# Substitutions in a nanobody against a Pam3 gp18 domain protein

The target is the cyanophage baseplate Pam3 plug gp18 domain-containing protein from Bacillales.

Target sequence: MEYIDIEKDLIPYRFDISLAEEMYTLEVHYNADYDFFTVDLELNGEILAVGEKLVYGMPIFYDIQDNRFPKVPIIPYDESEQQTEVNWKTLSESVFLYVIDEEGENTG

Starting nanobody, numbered sequentially: QLQLVESGGGLVQAGGSLRLSCTASGSYYHMGWFRQGPGKEREFVAVIFGSRDKTYYVDSVKGRFTISRDNAKNTLYLQMNSLKSEDTAVYYCAATRSKNSPFRYWGKGTRVTVSS

The predicted pose of the binder on its target:
Amino acid sequence: MEYIDIEKDLIPYRFDISLAEEMYTLEVHYNADYDFFTVDLELNGEILAVGEKLVYGMPIFYDIQDNRFPKVPIIPYDESEQQTEVNWKTLSESVFLYVIDEEGENTG
Amino acid sequence: QLQLVESGGGLVQAGGSLRLSCTASGSYYHMGWFRQGPGKEREFVAVIFGSRDKTYYVDSVKGRFTISRDNAKNTLYLQMNSLKSEDTAVYYCAATRSKNSPFRYWGKGTRVTVSS
Repeated sequence: MEYIDIEKDLIPYRFDISLAEEMYTLEVHYNADYDFFTVDLELNGEILAVGEKLVYGMPIFYDIQDNRFPKVPIIPYDESEQQTEVNWKTLSESVFLYVIDEEGENTG
Repeated sequence: QLQLVESGGGLVQAGGSLRLSCTASGSYYHMGWFRQGPGKEREFVAVIFGSRDKTYYVDSVKGRFTISRDNAKNTLYLQMNSLKSEDTAVYYCAATRSKNSPFRYWGKGTRVTVSS
């Protein structure tokens, strides 16, 4: 299963990602006061979302009725099911941002 | 591991042209060009998506740059015309190996300097 690897030591930072054959930019932020992460989303230089909180088991940007948003669920999850939170201790340690692709991955 | 090797950078006068190449050592899903100018963050330039050759360009290069590929040589090209001083940058080739993914594979870059 494909996932997005977040470099915690670089936060805040931004990177380009291909989702549903569109070029998006994600920018990752961390709130040290309350120990949580957010993401901002851009498409073609246009800001679509700011401050979307990463919540364990909840797809980000999914269910949005705006066709500019990616139709590919991204879910913070621990495959070992040992963790139930997304915070500094867990992100990129046991909890990863999984990209859910209903078609099989094509790595050819 | 997928390796990407860029070539074709150099010094060119404003209004001139250059053609960049990037040869991949293996299979990829999407492939594109990024650049980093002096004192700037790395930015997207152009991409070819998947096997359908869908292309996309950042607005600042539309009409001047053309991305293409030669599948027999596993090589990506960037034809850069009407170059401007603001195009001065290190140009990086980058690729994905899945259709919904960050660009994980990067070349070492090739330097382009546009002089006035």

All structures and binding outcomes here are computed predictions, not measurements.

## F49V

The F49V variant's predicted grip on the target is far looser than that of the starting design, our first baseline. Binder Phe49 rests against target Glu21, Glu22 and Met23. Valine probably cannot span that surface, though the candidate yields no reliable pose to inspect. Phe49 stays.

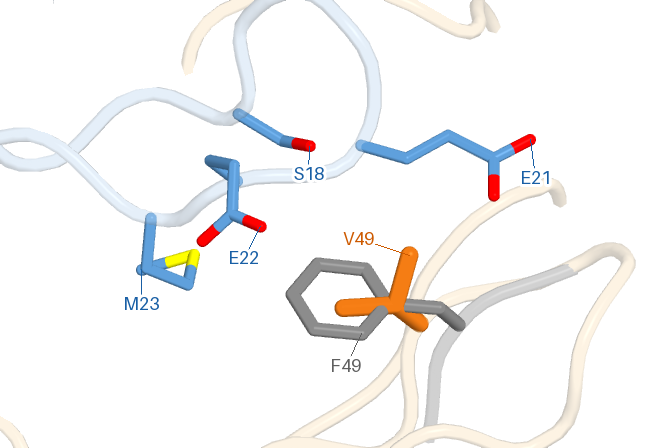
F49V, with the old side chain gray, the new one orange, and target Ser18, Glu21, Glu22 and Met23 blue. Throughout, dashed lines are the polar contacts of just the one model drawn; the text goes by what most predictions agree on, which may be fewer bonds.

## P102A

Computed for P102A: tighter binding to the target. Alanine sits against the same target strand residues as proline, Phe15 and Ile17, so the contacts do not explain the gain. Removing the proline ring may let the binder's backbone settle more comfortably. This candidate becomes the baseline.

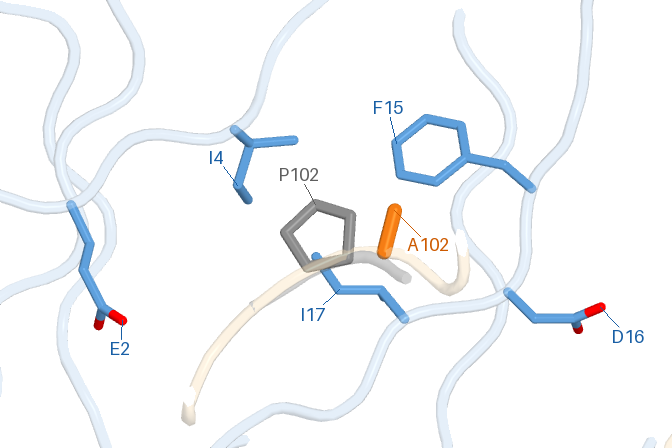
P102A beside target Phe15, Asp16 and Ile17.

## K99S

The predicted effect of K99S on binding, judged against the baseline, is a reduction. Lysine's salt bridges to target Asp101 and Glu103 give way to hydrogen bonds with target Glu2. Binder Phe103 also loses its backbone hydrogen bond to target Asp16, and new contacts from binder Lys54 and Tyr56 apparently do not compensate. Lys99 stays.

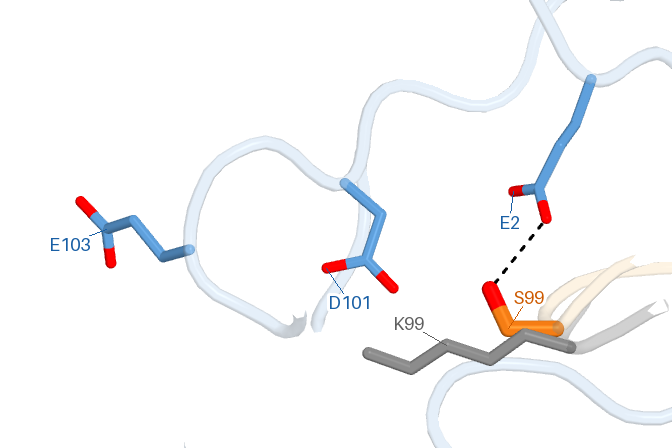
K99S with target Glu2, Asp101 and Glu103.

## V47L

The binder bearing V47L is predicted to engage the target less tightly than the baseline does. Both side chains meet target Met23, but with leucine, binder Tyr56 loses its hydrogen bond and packing with target Asn44. The extra bulk may nudge the two surfaces out of alignment. Val47 is retained.

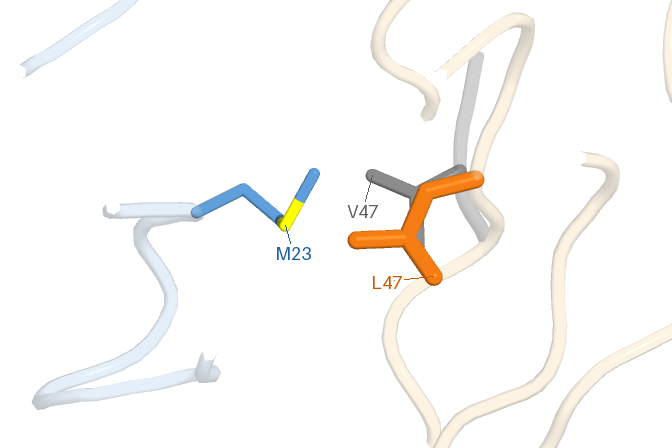
V47L next to target Met23.

## K99I

The K99I variant's modelled grip is looser than the baseline's. Isoleucine cannot form lysine's salt bridges and only grazes target Ser18, Asp101 and Thr107. A hydrophobic side chain seems to gain little beside this acidic patch, and the substitution is dropped.

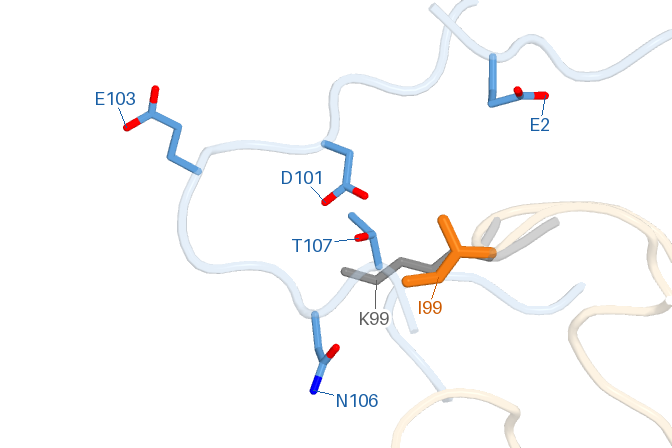
K99I near target Asp101, Glu103 and Thr107.

## K99D

For K99D, computed binding is essentially unaltered. The salt bridges vanish, and aspartate lies near the like charges of target Glu21 and Asp101, so the contacts do not explain this tolerance. It also cautions against blaming the serine and isoleucine results on lost salt bridges alone. The baseline keeps Lys99.

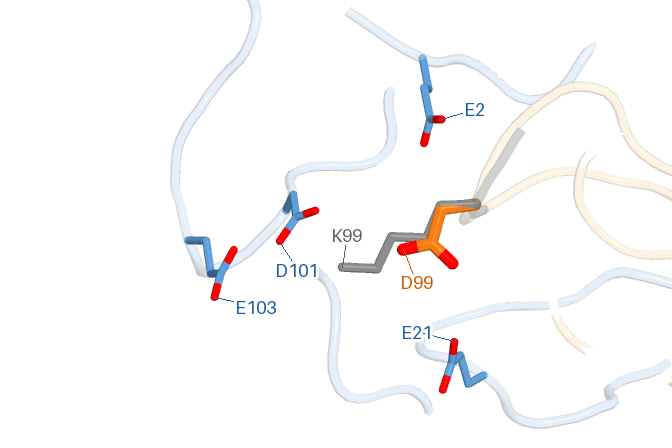
K99D among target Glu21, Asp101 and Glu103.

## N100Y

Judged against the baseline, N100Y reduces predicted binding. Binder Asn100 nestles against target Leu19 and Val99 while hydrogen bonding to target Glu2, Asp101 and the Ala20 backbone. Tyrosine keeps the packing but, of those bonds, only the one to Asp101.

Although contacts form elsewhere, binder His30 and Ser101 both lose hydrogen bonds to target Ser18, suggesting that the large ring disturbs the fit along that strand. Asn100 stays.

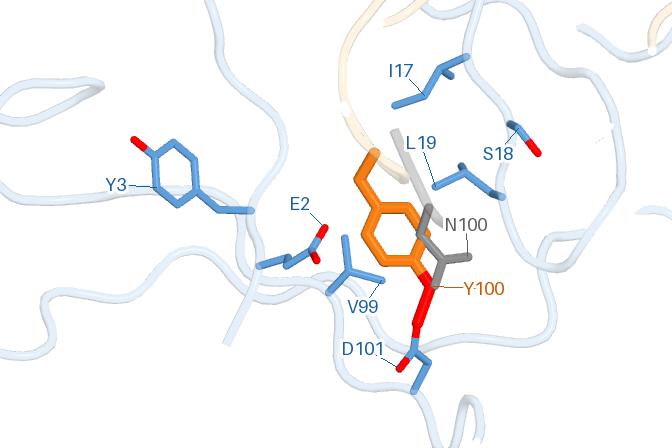
N100Y with target Glu2, Ser18, Leu19, Val99 and Asp101.

## F49P

The binder bearing F49P is expected to engage the target far less tightly than the baseline does. No dependable pose emerges. Like valine, proline lacks the broad ring that covers target Glu21 through Met23, and it may also distort the binder's strand. Phe49 is kept.

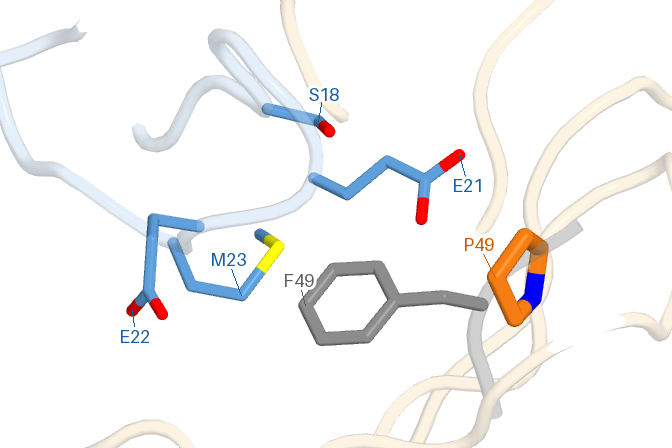
F49P beside target Glu21, Glu22 and Met23.

## D53G

The D53G variant's predicted grip is tighter than before. Neither residue touches the target consistently, so direct contacts offer no explanation. Glycine may ease a turn in the binder's loop, or removing a negative charge may help against this acidic target. D53G joins P102A in the baseline.

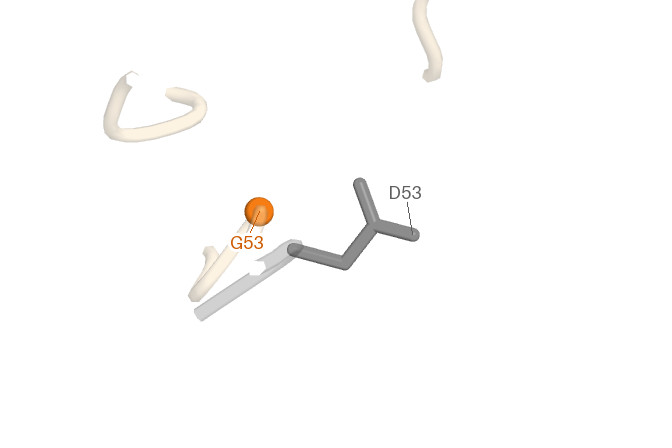
D53G, with no target residue close enough to draw.

## S98G

Computed for S98G: tighter binding than the baseline. Serine touches and hydrogen bonds to target Glu2, whereas glycine scarcely reaches it. Meanwhile, binder Phe103 gains contact with target Ile17, and binder Phe49 loses contact with target Glu22. Added flexibility may let the loop trade a polar bond for better hydrophobic packing. S98G is carried forward.

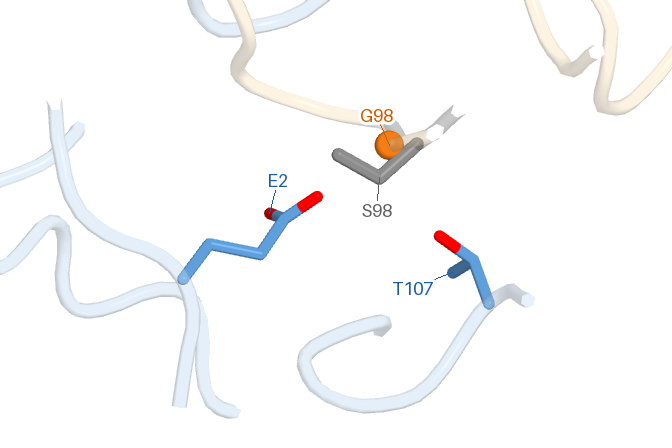
S98G near target Glu2 and Thr107.

## N100L

The modelled effect of N100L on binding is a large reduction from the baseline. Leucine resembles asparagine in size, but its side chain cannot hydrogen bond. It lies against target Glu2, Tyr3 and Val99, giving up the bonds to Glu2, Ala20 and Asp101.

Binder Ser101 also loses its backbone pairing with target Ser18, and binder Phe103 leaves target Ile17. Asparagine's amide probably anchors the whole loop, and it is retained.

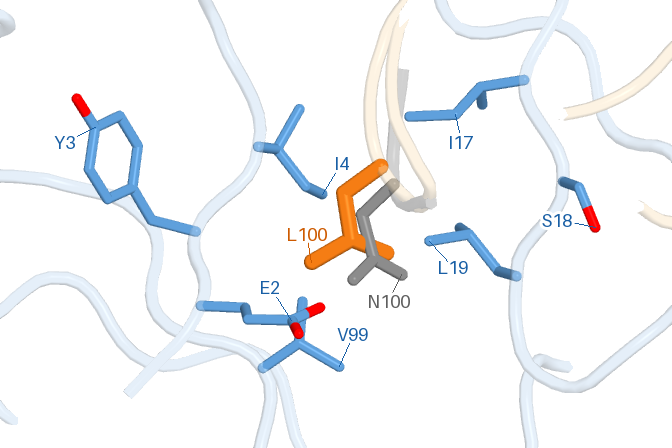
N100L, with the old binder laid onto the new pose, near target Glu2, Tyr3, Leu19 and Val99.

## F103H

The binder bearing F103H is predicted to engage the target far less tightly than the baseline does. Binder Phe103 pairs its backbone with target Asp16 and presses against target Asp16, Ile17 and Met23. The candidate cannot be placed with confidence, but smaller, more polar histidine plausibly suits this largely hydrophobic spot poorly. Phe103 stays.

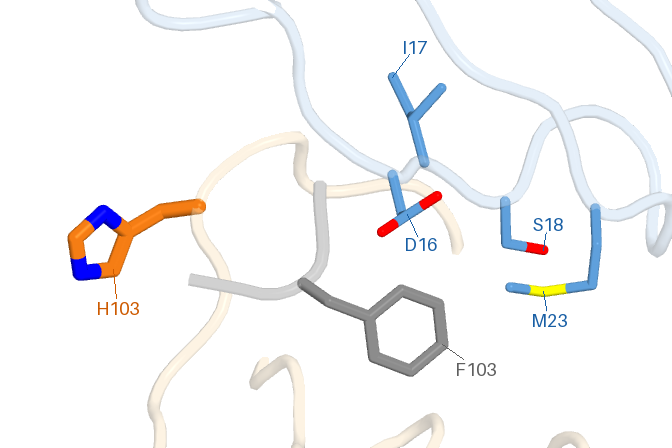
F103H laid onto the baseline's pose, with target Asp16, Ile17, Ser18 and Met23.

## Y56T

The Y56T variant's computed grip is about the same as before. Tyrosine's hydrogen bond and packing with target Asn44 disappear, and the shorter threonine merely brushes target Met23. New contacts may compensate: binder Phe34 reaches target Met23, while target Glu22 gains packing from binder Phe49 and a salt bridge from binder Lys54. The baseline is unchanged.

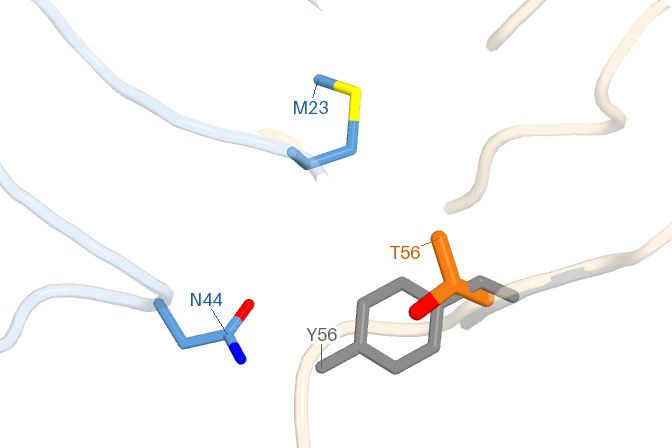
Y56T with target Met23 and Asn44.

## Y29H

For Y29H, predicted binding is roughly unaltered. Neither ring makes lasting contact with the target, which may explain the indifference. Binder Ser51 loses its hydrogen bond to target Glu21 at no evident cost. Tyr29 remains.

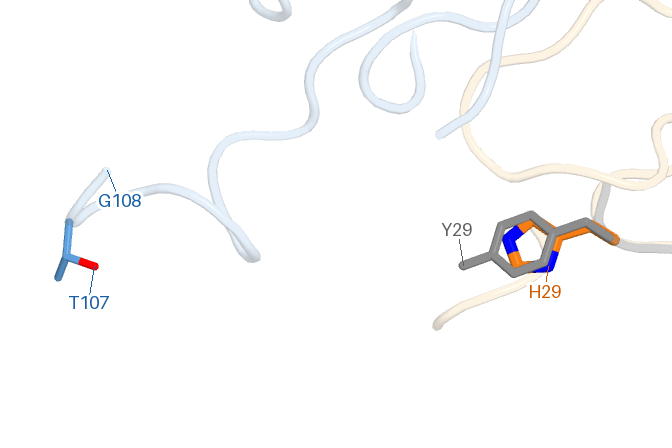
Y29H near target Thr107 and Gly108.

## N100Y with Gly53 and Gly98 in place

The predicted effect of N100Y on binding, judged against the current baseline, is a large reduction. Tyrosine again bonds to target Asp101 but not to the Ala20 backbone. Backbone hydrogen bonds from binder Ser101 to target Ser18 and from binder Lys99 to target Glu2 also disappear. Gains elsewhere, including a salt bridge between binder Arg104 and target Glu7, apparently cannot make up for them. Asn100 stays.

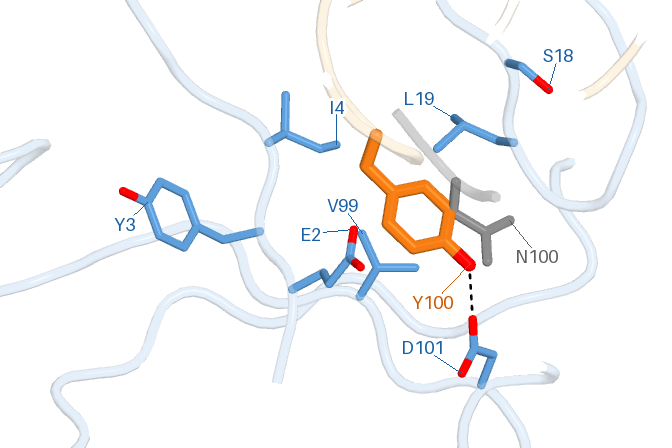
N100Y amid target Glu2, Ser18, Leu19, Val99 and Asp101.

## S51H

The binder bearing S51H is expected to engage the target about as tightly as the baseline does. Serine hydrogen bonds to target Glu21, which histidine only skims. As with Y29H, that bond appears dispensable. The substitution is not adopted.

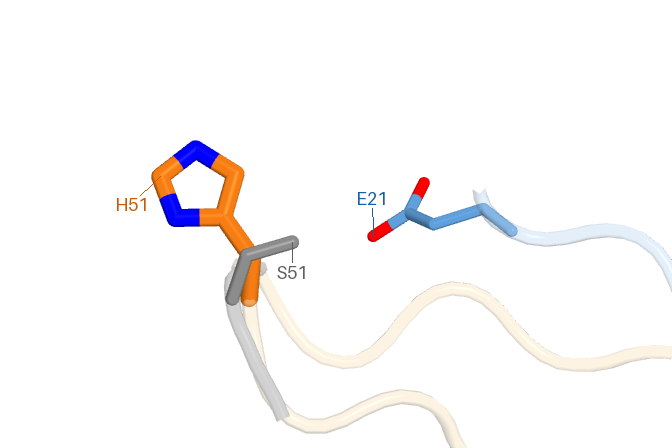
S51H beside target Glu21.

## The final design: D53G, S98G and P102A

The best design combines these three substitutions. Its predicted binding is far better than the starting design's, and its interface is modelled with confidence.

Final sequence: QLQLVESGGGLVQAGGSLRLSCTASGSYYHMGWFRQGPGKEREFVAVIFGSRGKTYYVDSVKGRFTISRDNAKNTLYLQMNSLKSEDTAVYYCAATRGKNSAFRYWGKGTRVTVSS

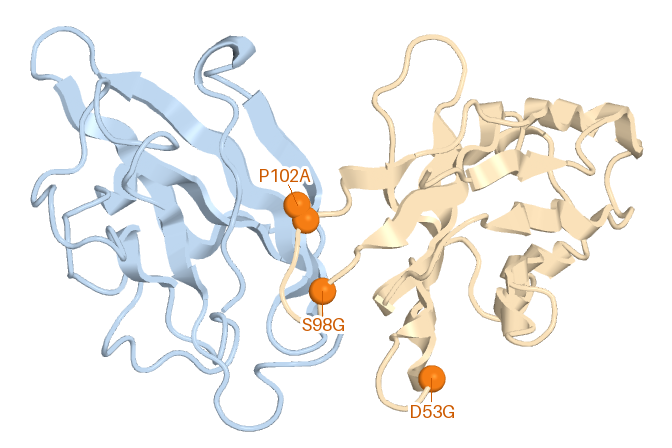
The final complex, with the target pale blue, the binder pale orange, and D53G, S98G and P102A as orange spheres.

## What this target wants from a binder

The predictions favor a binder loop lying along the target's Phe15 to Leu19 strand, with backbone hydrogen bonds from binder Ser101 and Phe103 to target Ser18 and Asp16. Compact, polar Asn100 in the binder appears to secure this arrangement through target Ala20 and Asp101. With leucine or tyrosine there, the Ser18 pairing is lost.

They also favor phenylalanine at binder positions 49 and 103 and valine at 47, all gathered around target Met23. Smaller or more polar replacements for those rings, and the bulkier leucine at 47, are best avoided.

Small residues are preferred at binder positions 53, 98 and 102, perhaps for the backbone freedom they allow, since none adds a contact of its own. Binder position 99 accepts lysine or aspartate more readily than serine or isoleucine, while positions 29, 51 and 56 tolerate the substitutions tried with little change in predicted binding.